Biochemist: The target is thioredoxin from Actinomycetes: MSNARDVTAETFDTEVLQSSKPVVVDFWADWCRPCLAFAPILDQLASDHSDKINLVKVDTEAEPQLAAKYGIMALPTLKVFVNGEVVNSLSGLRSKAALETELAGILS

The starting minibinder is: SELSKEEFAAIFEYELNRRFGDELDEEDREEYYEEFLDNFYDAYREYLEFEDDDLDEDEIEDFIRREARMFINFIRYVQRERREQ

Modelled complex:
């Protein structure tokens, strides 16, 4: 169960593209059991780094065209946005420590 | 219960043909076939490792069908963009 805010095609521009903070976008689906396991890891990451990043999620079943626009090829996939641009793309389940290493540029 | 790459890809090929029939030419079908293998076989392997338990064949096929349908949605997006050009 994720505490991250749900973002739709209608709110994506405001919540992600226009954000002044880096935004980690979790592309997921309810049939993706690794996605479900990833959610608490991402909640911990966002909680520990709440001064540095925002965490949101996109349900790819509800938003198939948004997922297609950003070339989501596997789940889970994180897309990291800074100033409206994708700066990182991470596919697959991984630990909080691995995420902190891979995202060090925006967490430091 | 692990599928060969050919068995894995056959699930995608079935879904592709079901959705598009003769709408895609053979060159596009071959390209999407290879792209599916390149991008989704690793996700399938991660799913098997994540579950740790024995999954039956129906559960494995359902996961792969859902991955295939997600990629097919991407193909629909690309094909629509081409037609609008």
């Amino acid at each position: 169960m994720s505490n991250a805010r749900d973002v739709t095609a209608e709110t994506f521009d405001t919540e992600v593209l226009q954000s002044s903070k880096p935004v980690v976008v979790d592309f997921w689906a309810d049939w993706c059991r690794p996605c479900l396991a990833f959610a608490p890891i991402l909640d911990q990451l966002a909680s520990d780094h709440s001064d540095k990043i925002n965490l949101v999620k996109v349900d790819t079943e509800a938003e198939p065209q948004l997922a297609a626009k950003y070339g989501i090829m596997a789940l889970p996939t994180l897309k990291v946005f800074v100033n409206g641009e994708v700066v990182n793309s991470l596919s697959g389940l991984r630990s909080k420590a691995a995420l902190e290493t891979e995202l060090a540029g925006i967490l430091s | 219960s692990e599928l060969s790459k050919e068995e894995f890809a056959a699930i995608f090929e079935y879904e592709l043909n079901r959705r598009f029939g003769d709408e895609l030419d053979e060159e596009d079908r071959e390209e999407y076939y290879e792209e599916f293998l390149d991008n989704f076989y690793d996700a399938y392997r991660e799913y098997l490792e994540f579950e740790d338990d024995d999954l039956d064949e129906d559960e494995i096929e359902d996961f792969i069908r859902r991955e295939a349908r997600m990629f097919i949605n991407f193909i629909r997006y690309v094909q629509r963009e081409r037609r609008e050009q």

Structural biologist: All structures and effects on binding here are computed predictions, not measurements.

Biochemist: What does Y32L+M70L do to the binder?

Structural biologist: It is expected to bind about as well as the start, which we keep. Binder M70 touches target A74 and L75, whereas leucine reaches only A74. Position 32 makes no lasting contact either way. Elsewhere, binder R69 gains a salt bridge to target E61, perhaps offsetting lost packing on target W31 and M73.

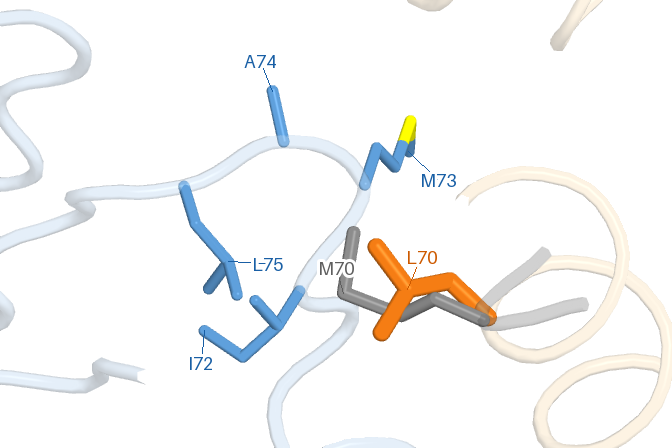
M70L beside target I72, M73, A74 and L75, with the old side chain gray, the new orange and target residues blue. Dashes in these pictures mark polar contacts in a single prediction; the discussion ignores those that don't recur across predictions.

Biochemist: What about F71Y+Y77F?

Structural biologist: This variant is expected to be a weaker binder. Originally, binder F71 rests against target M73, and binder Y77 against target A68 and K69. One ring gains a hydroxyl and the other loses one, but the complex is too uncertain to show which matters.

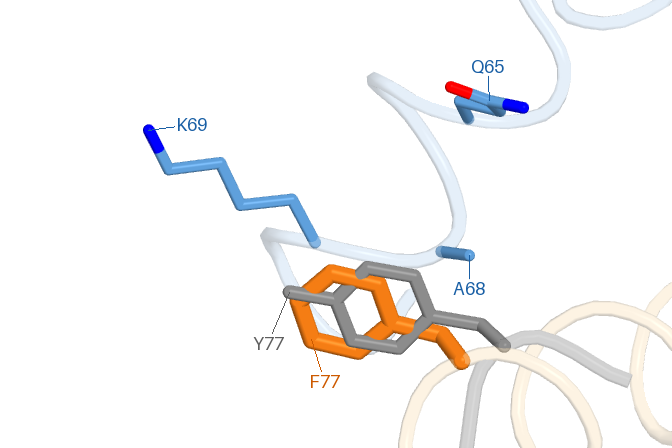
Y77F near target Q65, A68 and K69.

Biochemist: And F40I+F71A?

Structural biologist: Predicted binding is essentially unchanged, so the start stays. Both phenylalanines touch target M73; isoleucine only grazes it and alanine loses contact. Binder E35 and F36 now meet that methionine, which may make the two rings dispensable.

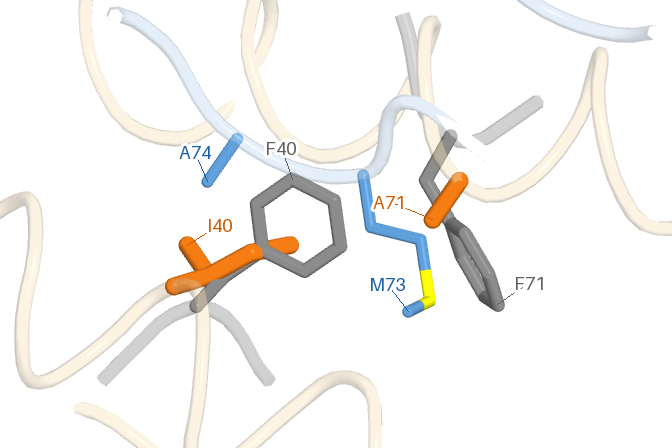
F40I+F71A near target M73 and A74.

Biochemist: How does N73K+F74M fare?

Structural biologist: A weaker binder is expected. Binder N73 only brushes target P64 and A68, while binder F74 lies against target A68, G71 and M73. Losing the ring could cost packing, but the variant cannot be placed reliably.

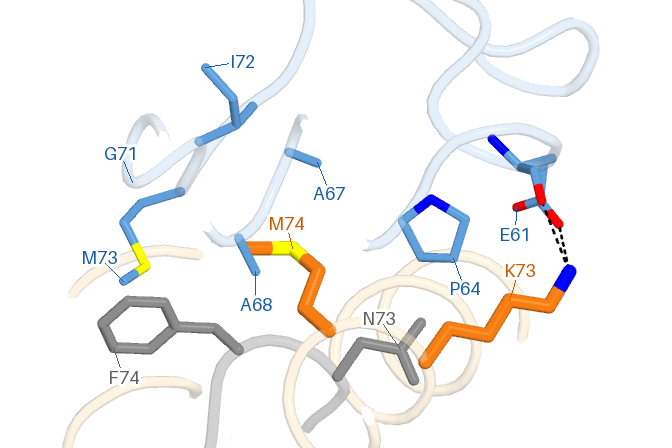
N73K+F74M near target P64, A68, G71 and M73.

Biochemist: What happens with F40E+N73Y?

Structural biologist: It is expected to be a stronger binder and becomes the best design so far, so both mutations carry forward. Unlike asparagine, binder Y73 settles against target P64 and Q65, plausibly because aromatic rings pack well on proline. Binder E40 only grazes target M73, whose partners shift from binder F40, F71 and F74 to E35 and F36. Either mutation could be responsible.

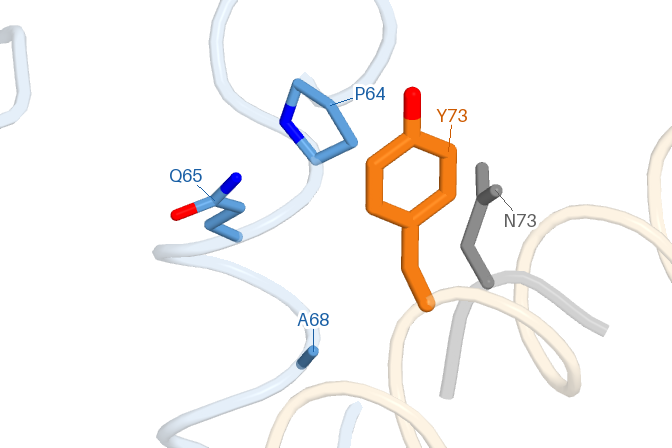
N73Y beside target P64, Q65 and A68.

Biochemist: What does N39R+M70Y do on that background?

Structural biologist: The prediction is a much weaker binder, with no dependable placement. Beforehand, binder N39 touches target M73, and binder M70 nestles among target W31, I72, M73, A74 and L75. A rigid tyrosine may fit that largely nonpolar hollow poorly, though the arginine could also interfere.

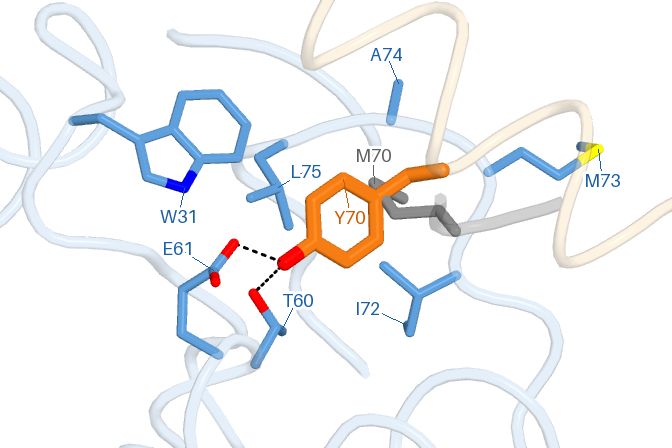
M70Y among target W31, I72, M73, A74 and L75.

Biochemist: And Y47Q+E67M?

Structural biologist: This is expected to be a much stronger binder, and both mutations join the best design so far. Binder Y47 leans on target R33 and P34; glutamine still touches R33 and adds hydrogen bonds to the backbone of target W31 and R33. Its amide seems suited to that exposed backbone. Position 67 has no stable target contact either way, but removing its charge might help neighboring R66 form its new salt bridge with target E61, so the credit cannot be divided.

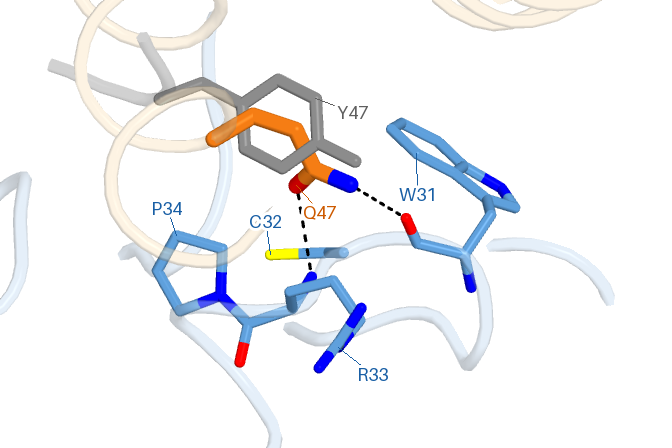
Y47Q beside target W31, C32, R33 and P34.

Biochemist: What about L48A+F71Y?

Structural biologist: Expect a much weaker binder than the best design so far. The contacts do not explain it: neither original residue steadily touches the target, and binder Y71 merely skims target M73.

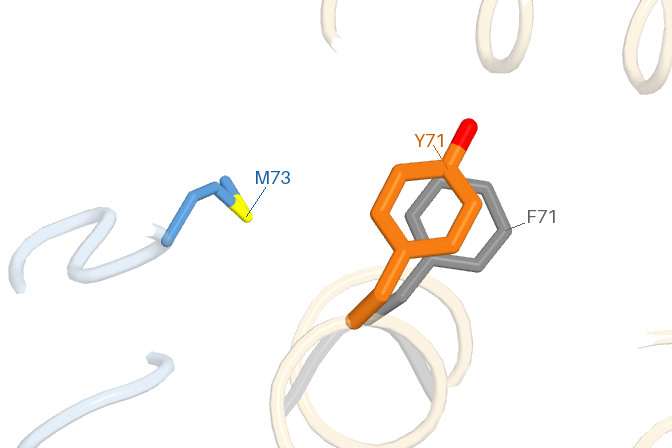
F71Y near target M73.

Biochemist: And E35F+L48A?

Structural biologist: Again, a much weaker binder is predicted. Binder position 35 still touches target M73, but binder F36 and N39 lose it, and binder R66 loses its salt bridge. Both variants containing L48A suffer, so the leucine may support the binder's fold, although it is never changed alone.

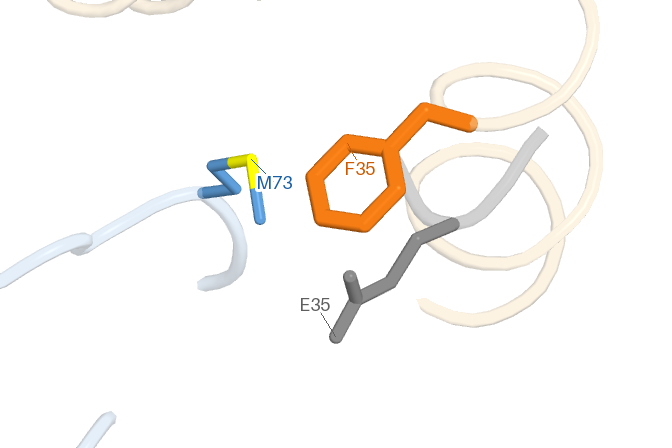
E35F beside target M73.

Biochemist: How does N39S+F50I compare?

Structural biologist: It is expected to be a comparable binder and is not carried forward. Serine keeps the contact with target M73. Binder F50 spans target R33, P34, A37 and L93; isoleucine retains R33 and P34, and binder Q47 also reaches P34. A smaller hydrophobic side chain apparently can suffice.

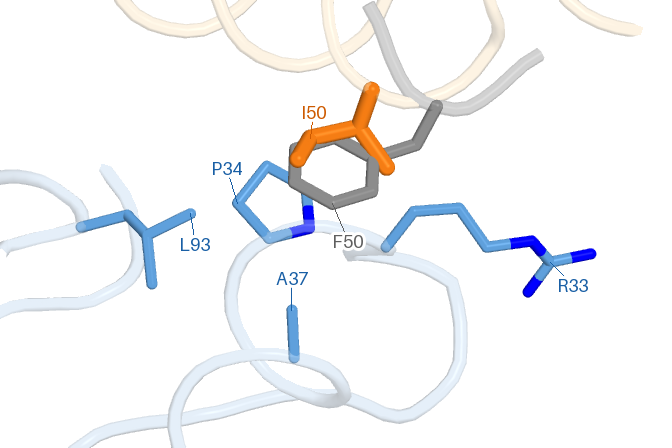
F50I near target R33, P34, A37 and L93.

Biochemist: What about S1N+F50K?

Structural biologist: That variant is expected to be a far weaker binder, and its position on the target is uncertain. Binder S1 has no regular contact to lose. Lysine at 50 would bring positive charge to a mostly nonpolar patch beside target R33, making it the likelier cause.

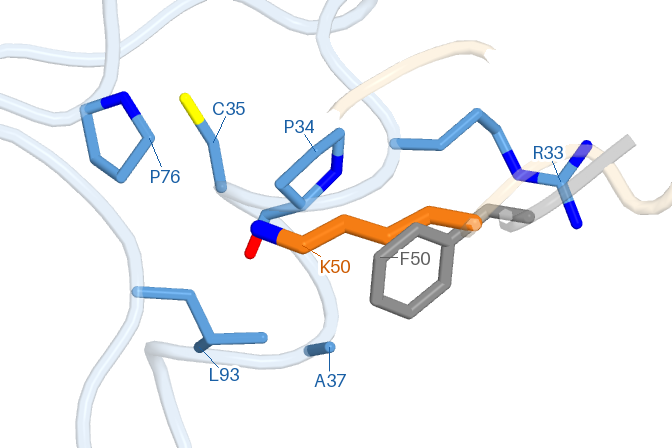
F50K, overlaid on the earlier design's pose, near target R33, P34, A37 and L93.

Biochemist: What comes of R66L+R69F?

Structural biologist: Predicted binding is much weaker, with no reliable arrangement of the complex. Both binder arginines form salt bridges with target E61, while R66 also touches target W31 and R69 touches target P64. Hydrophobic replacements cannot pair with the carboxylate, which probably explains the loss.

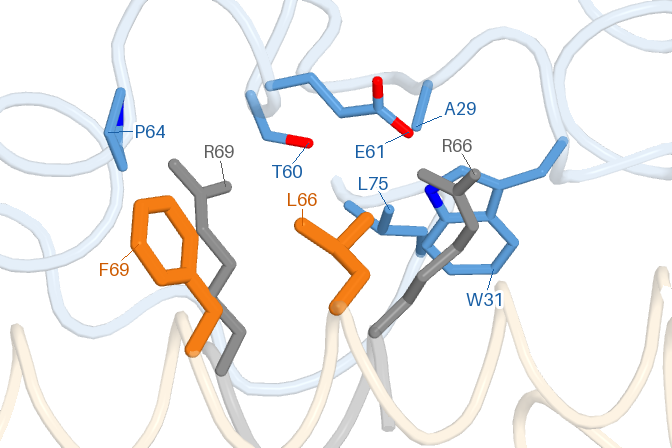
R66L+R69F near target W31, E61 and P64.

Biochemist: And R69I+Y73H?

Structural biologist: This too is expected to be a much weaker binder. Isoleucine gives up the arginine's contacts with target E61 and P64, and the smaller histidine keeps target P64 but loses Q65. Lost charge pairing and reduced packing may both contribute.

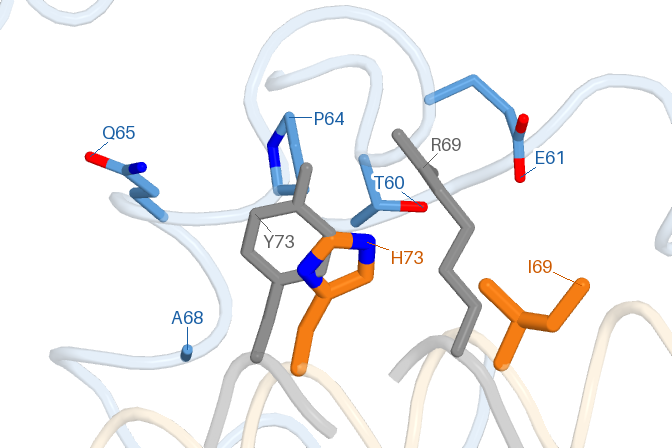
R69I+Y73H near target E61, P64 and Q65.

Biochemist: How about Q47A+Y77W?

Structural biologist: A far weaker binder is predicted. Alanine touches target P34 but cannot make glutamine's hydrogen bonds to the target backbone. Tryptophan retains tyrosine's contacts with target A68 and K69. That points toward position 47, although the larger ring might also shift the binder, whose M70 loses target W31.

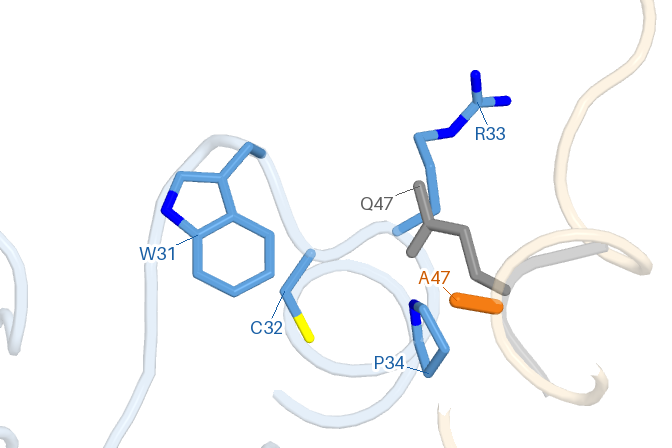
Q47A beside target W31, C32, R33 and P34.

Biochemist: What does F50A+M70L give?

Structural biologist: It is expected to be a weaker binder. Alanine loses target A37 and L93, and leucine trades target W31 for T60. The earlier isoleucine at 50 loses the same contacts without a net penalty, so alanine's smaller surface, the change at 70, or both may matter.

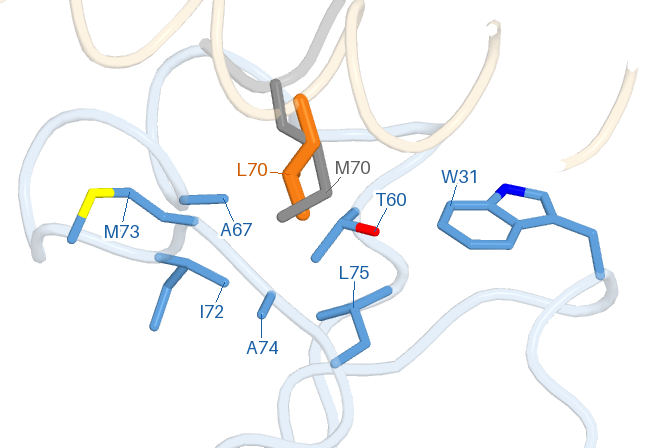
M70L among target W31, T60, I72, M73, A74 and L75.

Biochemist: And R69W+M70V?

Structural biologist: The expectation is a much weaker binder. Tryptophan finds no lasting contact to replace the salt bridge to target E61, and the shorter valine no longer reaches target A74. Both plausibly loosen this helix's grip, and binder Y73 also loses target Q65.

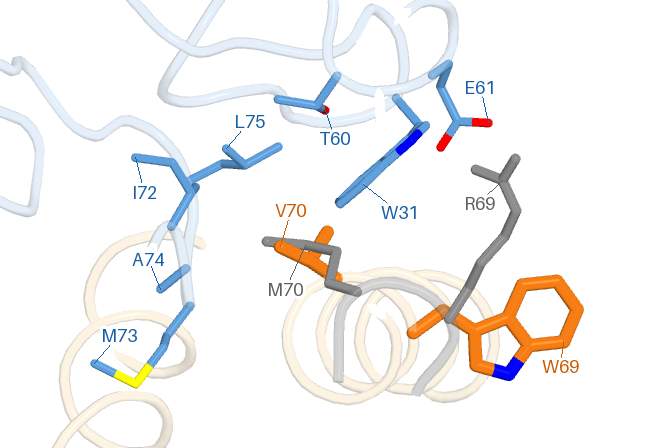
R69W+M70V near target W31, E61, M73 and A74.

Biochemist: What happens with Q47R+R66F?

Structural biologist: It is predicted to be a far weaker binder, without a trustworthy bound structure. The mutations remove both the amide that bonds to the target backbone and a charge that pairs with target E61. Binder R47 might also be repelled by target R33.

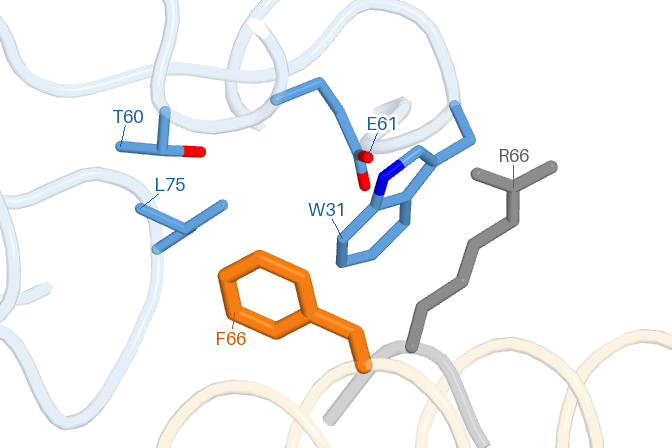
R66F near target W31, T60, E61 and L75.

Biochemist: How does F50Y+Y77F fare?

Structural biologist: A much weaker binder is expected. Both rings keep their target partners, so their contacts offer no explanation. Elsewhere, binder M70 loses target W31 and I72, suggesting that the hydroxyl changes alter how the binder sits.

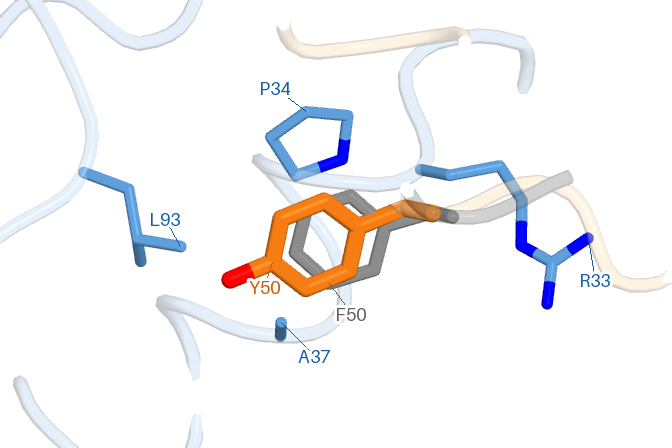
F50Y beside target R33, P34, A37 and L93.

Biochemist: And E46Q+R66E?

Structural biologist: This variant is expected to be a weaker binder. Binder Q46 touches target P34 and L93 but lacks glutamate's hydrogen bond to the L93 backbone. Binder E66 still meets target W31, yet puts a negative charge near target E61, probably turning attraction into repulsion.

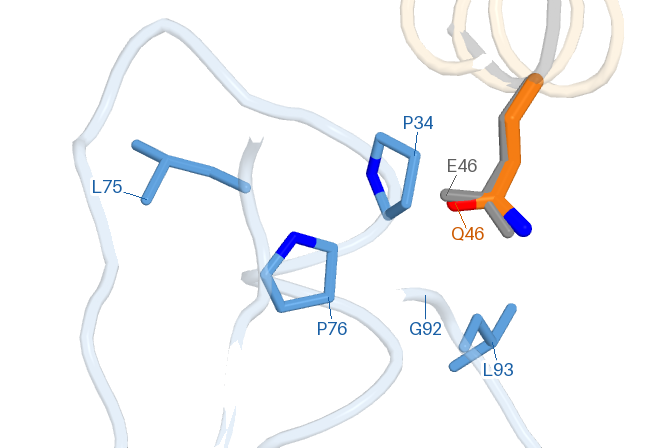
E46Q near target P34, G92 and L93.

Biochemist: Which design is best overall?

Structural biologist: The one carrying F40E+Y47Q+E67M+N73Y, which is expected to be a much stronger binder than the start and has a confidently modelled interface. Its sequence is: SELSKEEFAAIFEYELNRRFGDELDEEDREEYYEEFLDNEYDAYREQLEFEDDDLDEDEIEDFIRRMARMFIYFIRYVQRERREQ

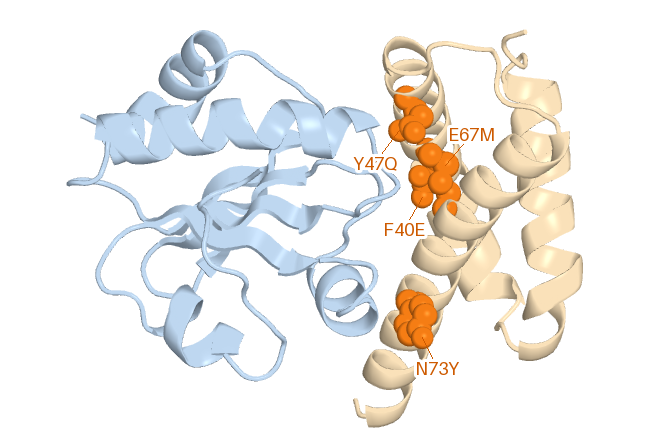
The final complex, with the target pale blue, the binder pale orange and side chains that differ from the start as orange spheres.

Biochemist: What does this target want from a binder?

Structural biologist: The predictions favor two helices combining nonpolar packing with well-placed polar groups, though paired mutations make individual roles inferences. On one helix, they favor glutamine at 47 for the backbone of target W31 and R33, glutamate at 46 for the backbone of target L93, and phenylalanine or isoleucine at 50 against target R33 and P34. Binder positions 35, 36 and 39 cover target M73.

On the other, they favor arginines at 66 and 69 facing target E61, a flexible methionine at 70 between target W31 and L75, and tyrosine at 73 on target P64 and Q65, with binder F74 and Y77 around target A68.

They argue against removing or reversing those arginine charges, giving up the backbone hydrogen bonds, or placing lysine at 50. Even adding or removing a ring hydroxyl at 50, 71 or 77, or trimming binder L48, which has no steady partner on the target, accompanies weaker predicted binding.